# Side-chain substitutions in a minibinder against a methionine–tRNA ligase domain

The target is the tRNA-binding domain of methionine–tRNA ligase from *Mannheimia succiniciproducens*.

Target sequence: DFAKIDLRVAKVIKCEEVPESKKLLKFQLDLGFEQRQVLSGIKGAYNNPEELEGRFVIVVANLAPRKMKFGVSEGMILSAGTGGEDLYLLDVDAGVKAGSRVM

Starting binder sequence: MTTYEKIDALAQSIVKNPNNFLGILIRFSALFADLLRGKSKKQLREIRRIGKEVFGRYIEENADDDATVMVLGQIGDLFAAEVQDEINS

This is the structural model for those sequences.
Amino acid sequence: DFAKIDLRVAKVIKCEEVPESKKLLKFQLDLGFEQRQVLSGIKGAYNNPEELEGRFVIVVANLAPRKMKFGVSEGMILSAGTGGEDLYLLDVDAGVKAGSRVM
Amino acid sequence: MTTYEKIDALAQSIVKNPNNFLGILIRFSALFADLLRGKSKKQLREIRRIGKEVFGRYIEENADDDATVMVLGQIGDLFAAEVQDEINS
């Protein structure tokens, strides 16, 4: 049921490459009520991760943590497109707060 | 379609585009509603076993693609947890 999935606005505090990964970027996200690390396979479209710092993203906030060899991922960042280089993060209007629920 | 084939279609869609999370969620929600309606606890345990088998196979087949494996694992874990919740209800 789609209503059971918890989608939240999060602010990107830090974004950096994962050196041993061809596809993953590592995010430190502010969800208002806590901060989380999330890994996302968007390096093909976002090859200068520092440019993502300060922006908002949409995150699935109720996934169980996933342990990877590069660290723990506690969510999933939404995107649009077909993948690879044809991938775009979703923007939100100015004034939104970290932790706001997407409905 | 069999239970196996339905779960396989979800896992296959993840491999095709692991970053299309909204599409994955829509397919997940539809699959979950279809598979679990009217099932006994024994049937639900079998569905959980099949899910573990299918997601495990896709993870092994895509082991060189860490982003795809991550999403397969996250959705596979979600699937198992939701079926377990249904067993426990």

All structures and effects are computed rather than measured, with each outcome drawn from a comparison of predicted interfaces.

## Round 1: Leu25Lys

Leu25Lys, in binder helix 2, is predicted to be neutral, and the starting design remains the running best. Leucine rests against target Phe2 and Ile5, whereas lysine keeps only Ile5, which binder Phe21 now also reaches. The hydrocarbon stem of lysine may partly stand in for leucine.

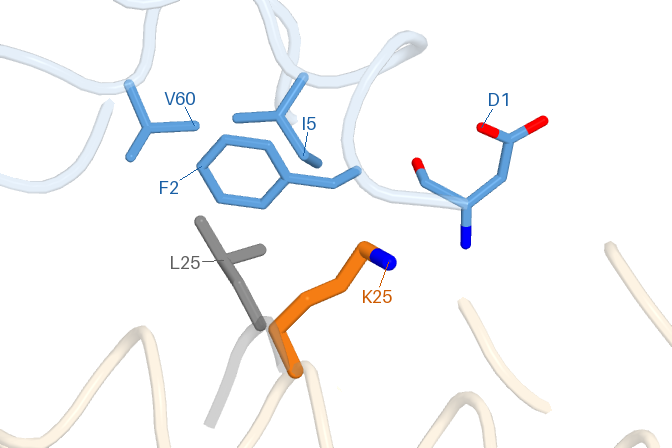
Leu25Lys, with the old side chain in gray, the new one in orange, and target residues including Phe2, Ile5 and Val60 in blue. Each close-up shows one of several predicted models, with close polar atoms joined by dashes; some don't hold up in repeat predictions, and the text doesn't count them.

## Round 2: Met70Arg and Asp77Gln

Together, Met70Arg and Asp77Gln in helix 4 give a large predicted loss and are discarded. Binder Met70 lies among target Leu24, Leu39 and Met68, and Asp77 forms a salt bridge with target Arg66. The variant cannot be placed reliably. Charging a hydrophobic site and removing an ion pair are both plausible causes.

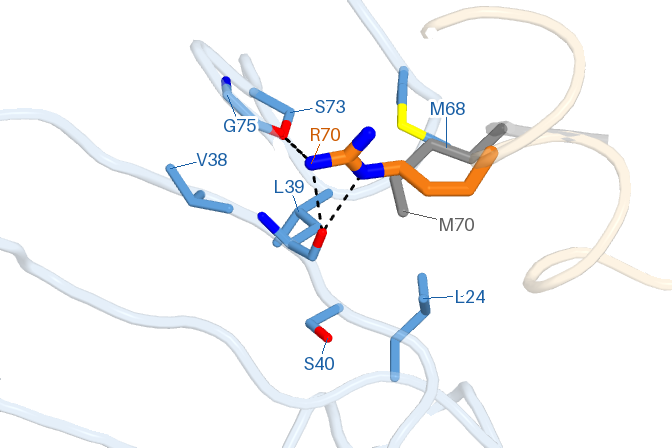
Met70Arg near target Leu24, Leu39 and Met68.

## Round 3: Lys16Arg and Ser40Thr

Lys16Arg in helix 1 and Ser40Thr in a binder loop score level with the running best and are not kept. Neither position engages the target consistently before or after, and both substitutions preserve the general chemistry of the side chain.

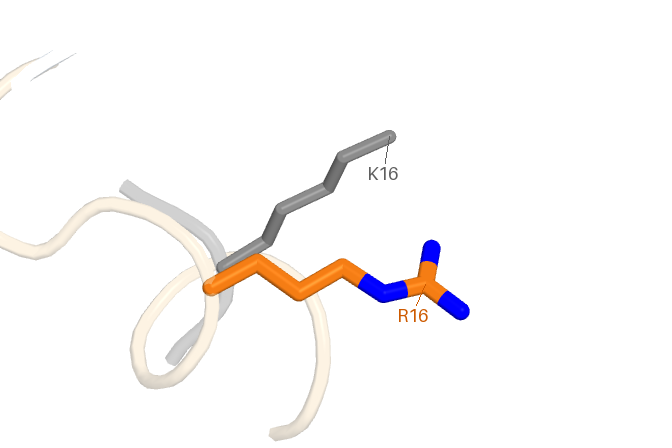
Lys16Arg, with no target residue near enough to be drawn.

## Round 4: Met70Leu

Met70Leu is predicted to be beneficial and enters the running best. Leucine retains target Leu39 and Met68 while exchanging Leu24 for Arg66. It is hydrophobic like methionine but less flexible, so it may settle into this largely nonpolar patch at a smaller cost in conformational freedom.

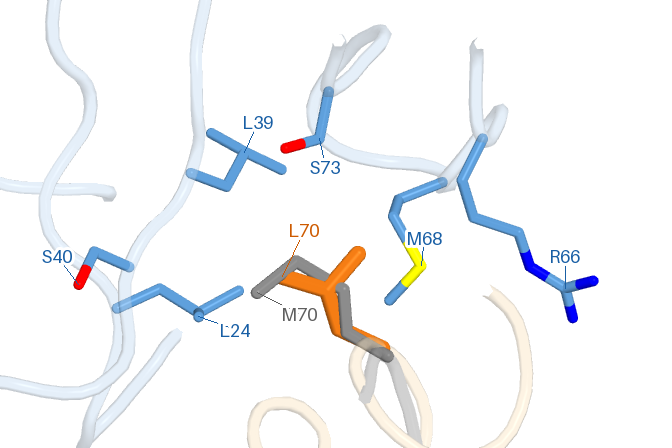
Met70Leu among target Leu24, Leu39, Arg66 and Met68.

## Round 5: Leu70His and Glu82Leu

The helix 4 pair Leu70His and Glu82Leu scores far below the running best and is dropped. Beforehand, Leu70 meets target Leu39, Arg66 and Met68, and Glu82 lies against target Ala3. Afterwards the binding arrangement is uncertain. As in round 2, a polar residue at position 70 is suspect, although its effect is not isolated.

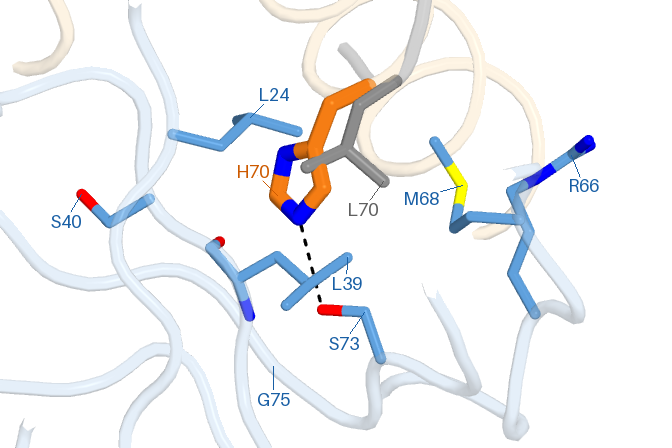
Leu70His beside target Leu39, Arg66 and Met68.

## Round 6: Gln74Thr

Gln74Thr, in helix 4, brings a predicted gain and is carried forward. Threonine keeps target Leu63 and Met76 but gives up glutamine's contact with Arg66 and its hydrogen bond to the Gly75 backbone. Meanwhile, binder Phe21 reaches target Leu63, and binder Val71 meets target Met76. The shorter side chain may let the surrounding hydrophobic surfaces fit more closely.

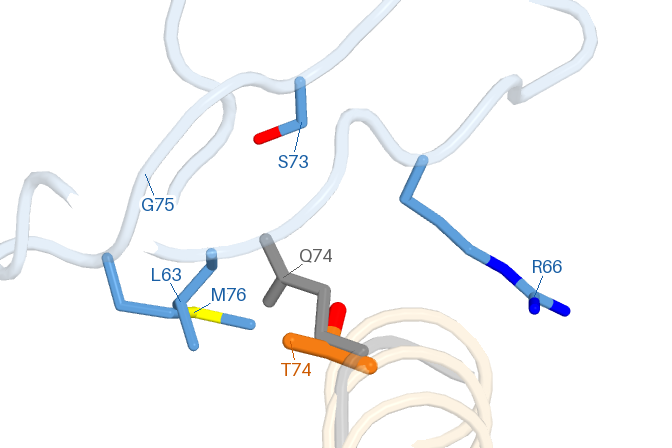
Gln74Thr with target Leu63, Arg66, Gly75 and Met76.

## Round 7: Glu82Asn

Glu82Asn makes no appreciable predicted difference and is set aside. In the running best the glutamate has no persistent partner, and asparagine only grazes target Phe2. Binder Phe21 also trades target Val60 and Leu63 for Ile77, with no evident net effect.

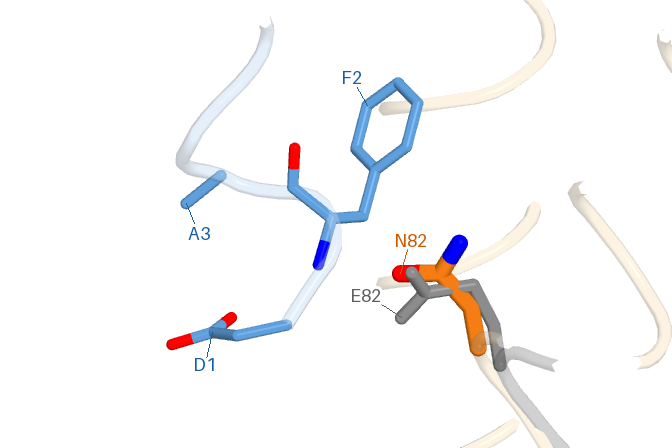
Glu82Asn near target Asp1, Phe2 and Ala3.

## Round 8: Leu22Lys and Asp77Glu

Combining Leu22Lys in helix 2 with Asp77Glu is predicted to be deleterious, so neither is retained. Lysine loses the light contact of Leu22 with target Leu78, and binder Phe21 parts from target Leu63. Glu77 preserves the salt bridge to target Arg66. This points tentatively to position 22, though the longer acid could also carry a cost.

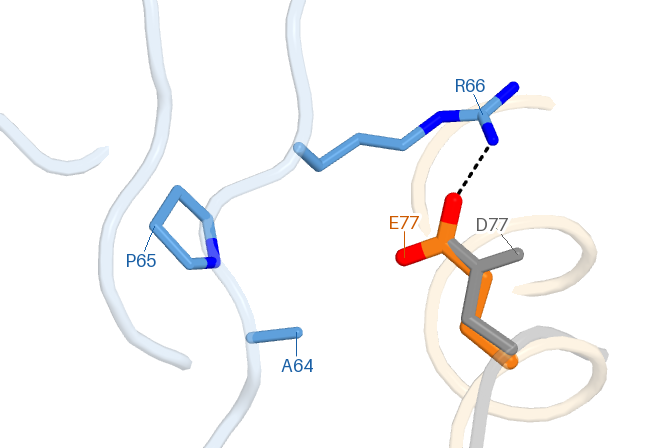
Asp77Glu beside target Pro65 and Arg66.

## Round 9: Phe32Leu and Glu82Asn

Phe32Leu in helix 2, paired with Glu82Asn, is predicted to be neutral, and the running best stands. Neither position holds a stable target contact in either design. Elsewhere, binder Leu22 settles against target Leu78 and the binder Gly73 backbone hydrogen-bonds to target Arg66, without apparent benefit.

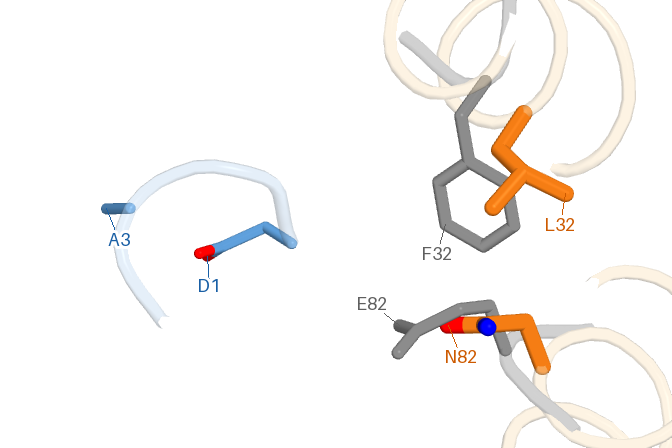
Glu82Asn and Phe32Leu with target Asp1 and Ala3.

## Round 10: Phe21Thr and Leu25Tyr

With Phe21Thr and Leu25Tyr in helix 2, the design scores above the running best and replaces it. Phe21 covers target Val60, Leu63, Met76 and Leu78. Threonine keeps Met76 and Leu78 and adds hydrogen bonds to the backbones of target Ile77 and Ser79 and to the Ser79 side chain. The main chain of binder residues 21 and 22 also pairs with that of Ser79, and binder Asn17 bonds to the target Gly81 backbone.

Position 25 moves from target Ile5 to Leu7, Val60 and Met76, taking over some of the surface that phenylalanine leaves. A small hydroxyl-bearing residue plausibly lets the binder approach the target strand and satisfy its polar groups, but this round cannot divide the credit between the substitutions.

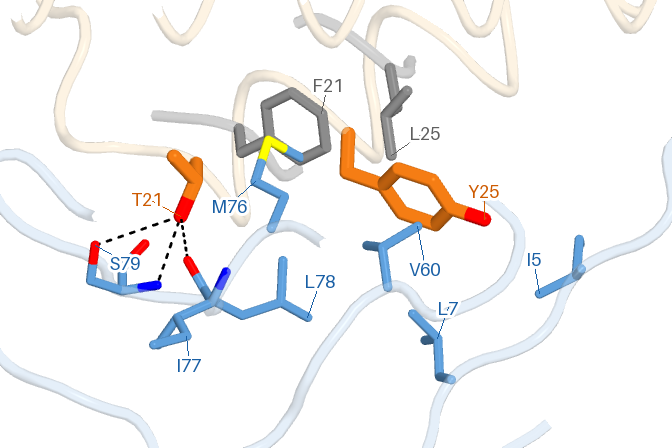
Phe21Thr and Leu25Tyr with target Leu7, Val60 and Met76 through Ser79.

## Round 11: Thr21Lys

Thr21Lys produces a large predicted loss and is rejected. Lysine still touches target Met76 and Leu78 and bonds to the Ile77 backbone, but the hydrogen bonds from binder residues 21 and 22 to target Ser79 disappear. Binder Asn17 also loses its contacts with target Gly81 and Thr82. A long, charged side chain appears to be a poor replacement for the compact threonine.

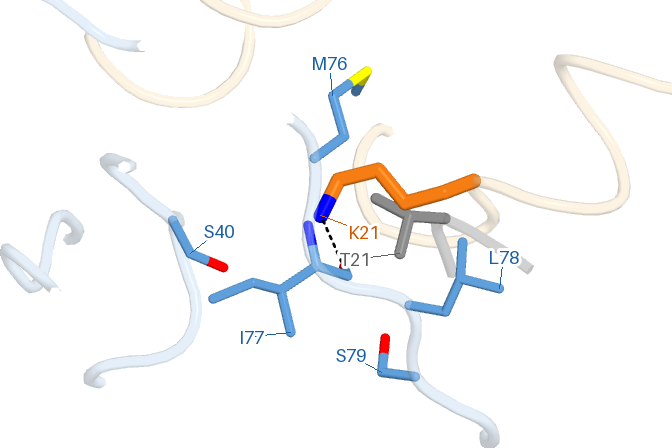
Thr21Lys against target Met76, Ile77, Leu78 and Ser79.

## Round 12: Asn17Tyr

The loop substitution Asn17Tyr scores below the running best and is not adopted. Both residues lie against target Thr82, but only asparagine hydrogen-bonds to the target Gly81 backbone. Its short amide probably reaches a group that the bulky phenol cannot.

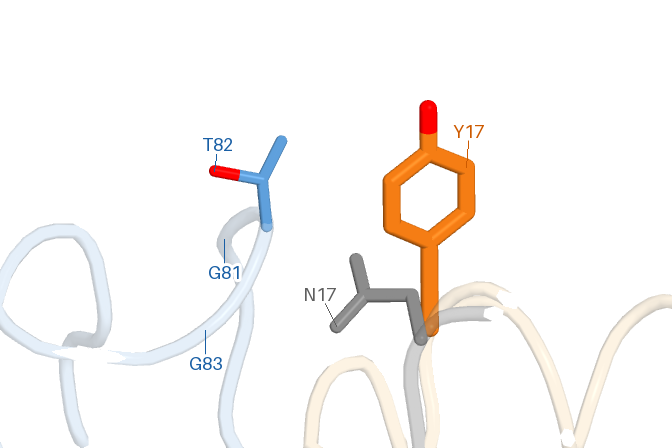
Asn17Tyr beside target Gly81, Thr82 and Gly83.

## Round 13: Asn19Gly

Asn19Gly, in the same loop, yields a predicted gain and joins the running best. Glycine keeps the main-chain hydrogen bond to target Ser79 while losing asparagine's bond to the Gly41 backbone and its contact with Leu87. These contacts do not explain the gain. Glycine may ease a loop conformation that is strained with a side chain present.

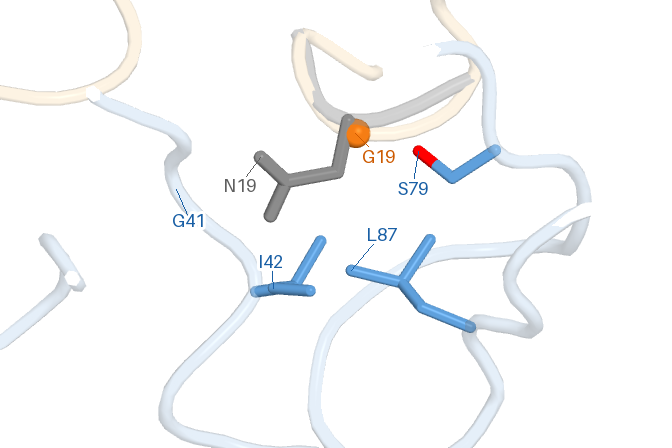
Asn19Gly near target Gly41, Ser79 and Leu87.

## Round 14: Gly19Gln

Gly19Gln is predicted to be deleterious, and glycine stays. Glutamine retains the bond to target Ser79, adds others to the Gly41 and Gly84 backbones, and touches Gly83 and Leu87. Both amides thus make more contact than glycine yet fare worse, suggesting that loop geometry matters more here.

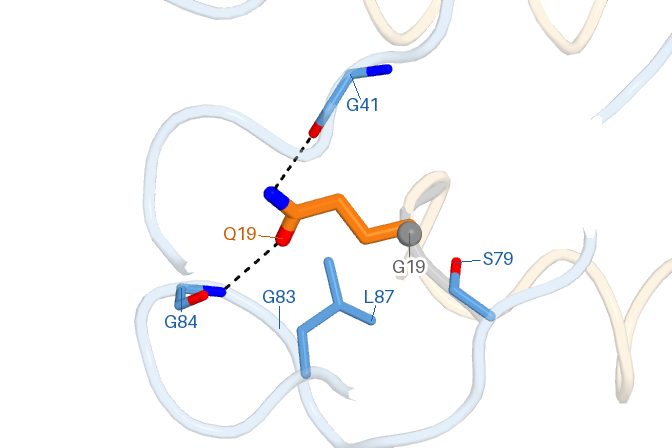
Gly19Gln among target Gly41, Ser79, Gly84 and Leu87.

## Round 15: Asn20Tyr and Thr21Gly

Asn20Tyr in the loop and the adjacent Thr21Gly score far below the running best, which is unchanged. Position 20 only brushes the target around Ser79 and Gly81 with either side chain. Gly21 loses all of threonine's contacts, and the hydrogen bonds from binder Asn17 and Leu22 go too. Removal of the threonine is the likelier cause, although tyrosine may contribute.

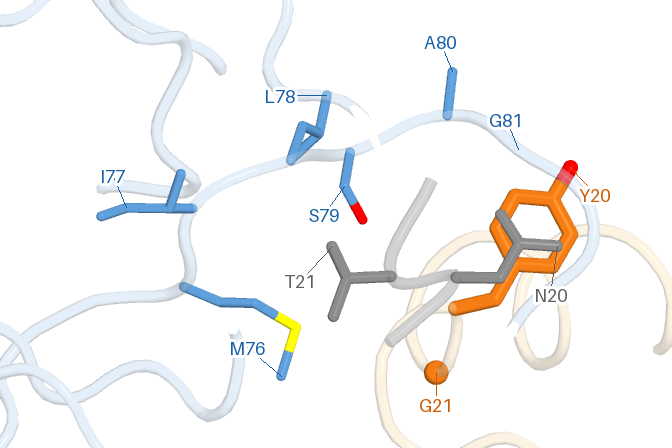
Thr21Gly and Asn20Tyr along target Met76 through Gly81.

## Round 16: Thr21Lys

Thr21Lys, now alongside Gly19, again gives a large predicted loss and is discarded. Lysine keeps target Met76, Ile77 and Leu78, gains a hydrogen bond to target Ser40, and this time preserves the main-chain pairing with Ser79. Binder Leu22 loses target Leu90. Both lysine variants lack threonine's side-chain bonds to Ser79, which suggests that the hydroxyl itself matters.

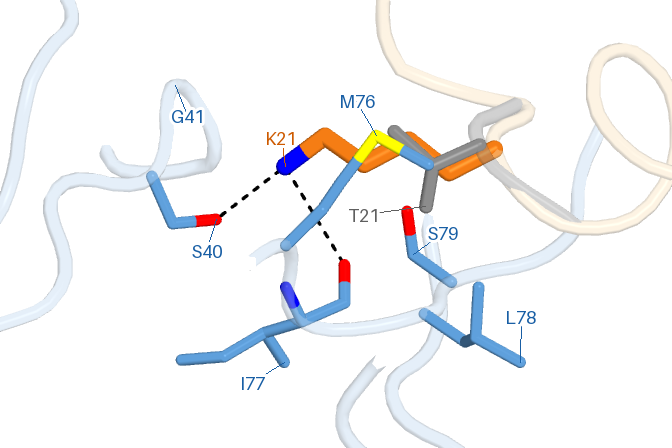
Thr21Lys with target Ser40 and Met76 through Ser79.

## Round 17: Asp66Leu and Glu86Tyr

Asp66Leu and Glu86Tyr, at opposite ends of helix 4, amount to a predicted loss and are left out. Leu66 keeps target Phe70 but lacks aspartate's hydrogen bond to Ser21 and its contact with Leu24. Tyr86 reaches target Phe2, where glutamate has no regular partner. The added aromatic contact may fail to repay the lost polar one, but the effects are not separated.

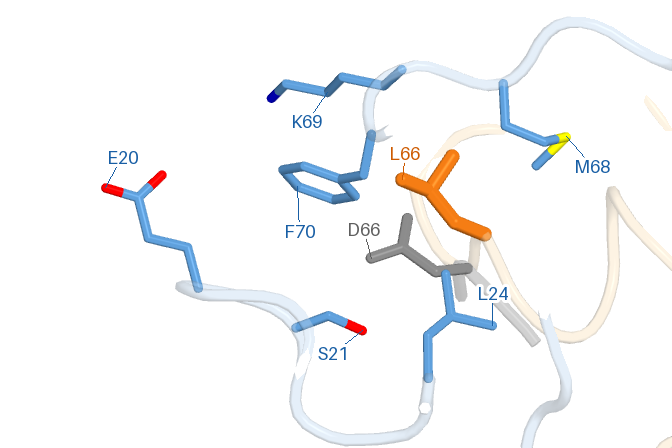
Asp66Leu near target Ser21, Leu24 and Phe70.

## Round 18: Leu22Asp and Glu82Lys

Leu22Asp with Glu82Lys is predicted to be strongly deleterious and is not carried forward. Asp22 retains leucine's main-chain bond to target Ser79 and its contact with Leu90. Glu82 rests against target Lys4, whereas Lys82 merely skims Ala3 and Lys4. Such modest contact changes hardly account for the loss. A carboxylate shielded from water by Leu90, or repulsion between the lysines, might.

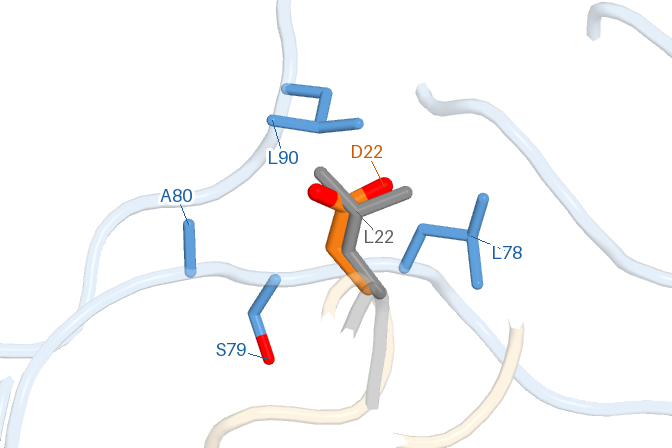
Leu22Asp beside target Leu78, Ser79 and Leu90.

## Round 19: Tyr25Leu and Glu82Asn

Tyr25Leu and Glu82Asn together score above the running best, and both are kept. Leucine retains target Val60 and exchanges Leu7 and Met76 for Ile5. Asn82 lies against target Ala3 and hydrogen-bonds to the Lys4 backbone. Both may improve the fit to the target's N-terminal segment. Glu82Asn is neutral in rounds 7 and 9, so any benefit from it probably depends on context.

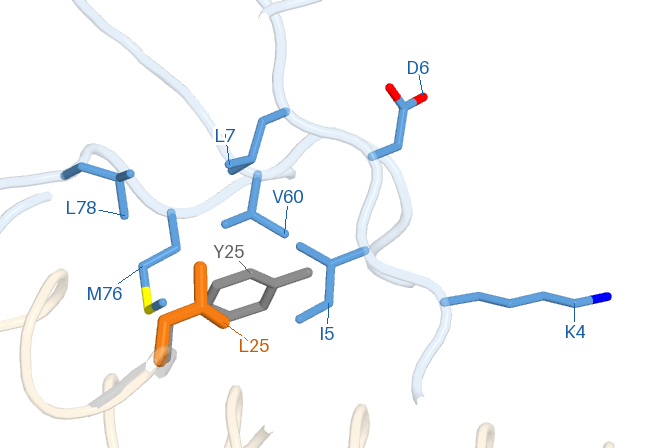
Tyr25Leu among target Ile5, Leu7, Val60 and Met76.

## The resulting design and the target's preferences

The round 19 design is the best overall and scores far above the start, with a confidently predicted interface. It carries Asn19Gly, Phe21Thr, Met70Leu, Gln74Thr and Glu82Asn, with position 25 back at leucine.

Final binder sequence: MTTYEKIDALAQSIVKNPGNTLGILIRFSALFADLLRGKSKKQLREIRRIGKEVFGRYIEENADDDATVLVLGTIGDLFAANVQDEINS

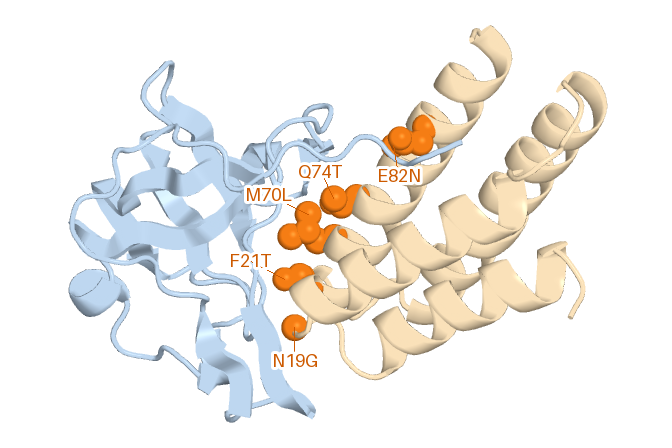
The final complex, with the target in pale blue, the binder in pale orange and the side chains that differ from the start as orange spheres.

The predictions favor a binder that hydrogen-bonds closely to the target strand from Ile77 to Gly81. Binder Thr21 is central, offering both a hydroxyl and a small nonpolar surface. Around it, they favor a short amide at 17, glycine at 19 and, on the evidence of paired substitutions, leucine at 22. Position 25 appears more tolerant, with leucine facing target Ile5 and Val60 in the best design.

Along helix 4, the predictions favor leucine at 70 against target Leu39 and Met68, and a compact threonine at 74 against target Leu63 and Met76. The best design also keeps binder Asp65, Asp66 and Asp77 opposite target Lys23, Ser21 and Arg66, respectively, though none is tested alone. Its Asn82 offers a neutral amide to the target's N-terminal backbone.

The clearest choices to avoid are lysine at 21, tyrosine at 17 and amide side chains at 19. Paired substitutions also argue, less directly, against glycine at 21, charge at 22, leucine at 66 and polar or charged residues at 70.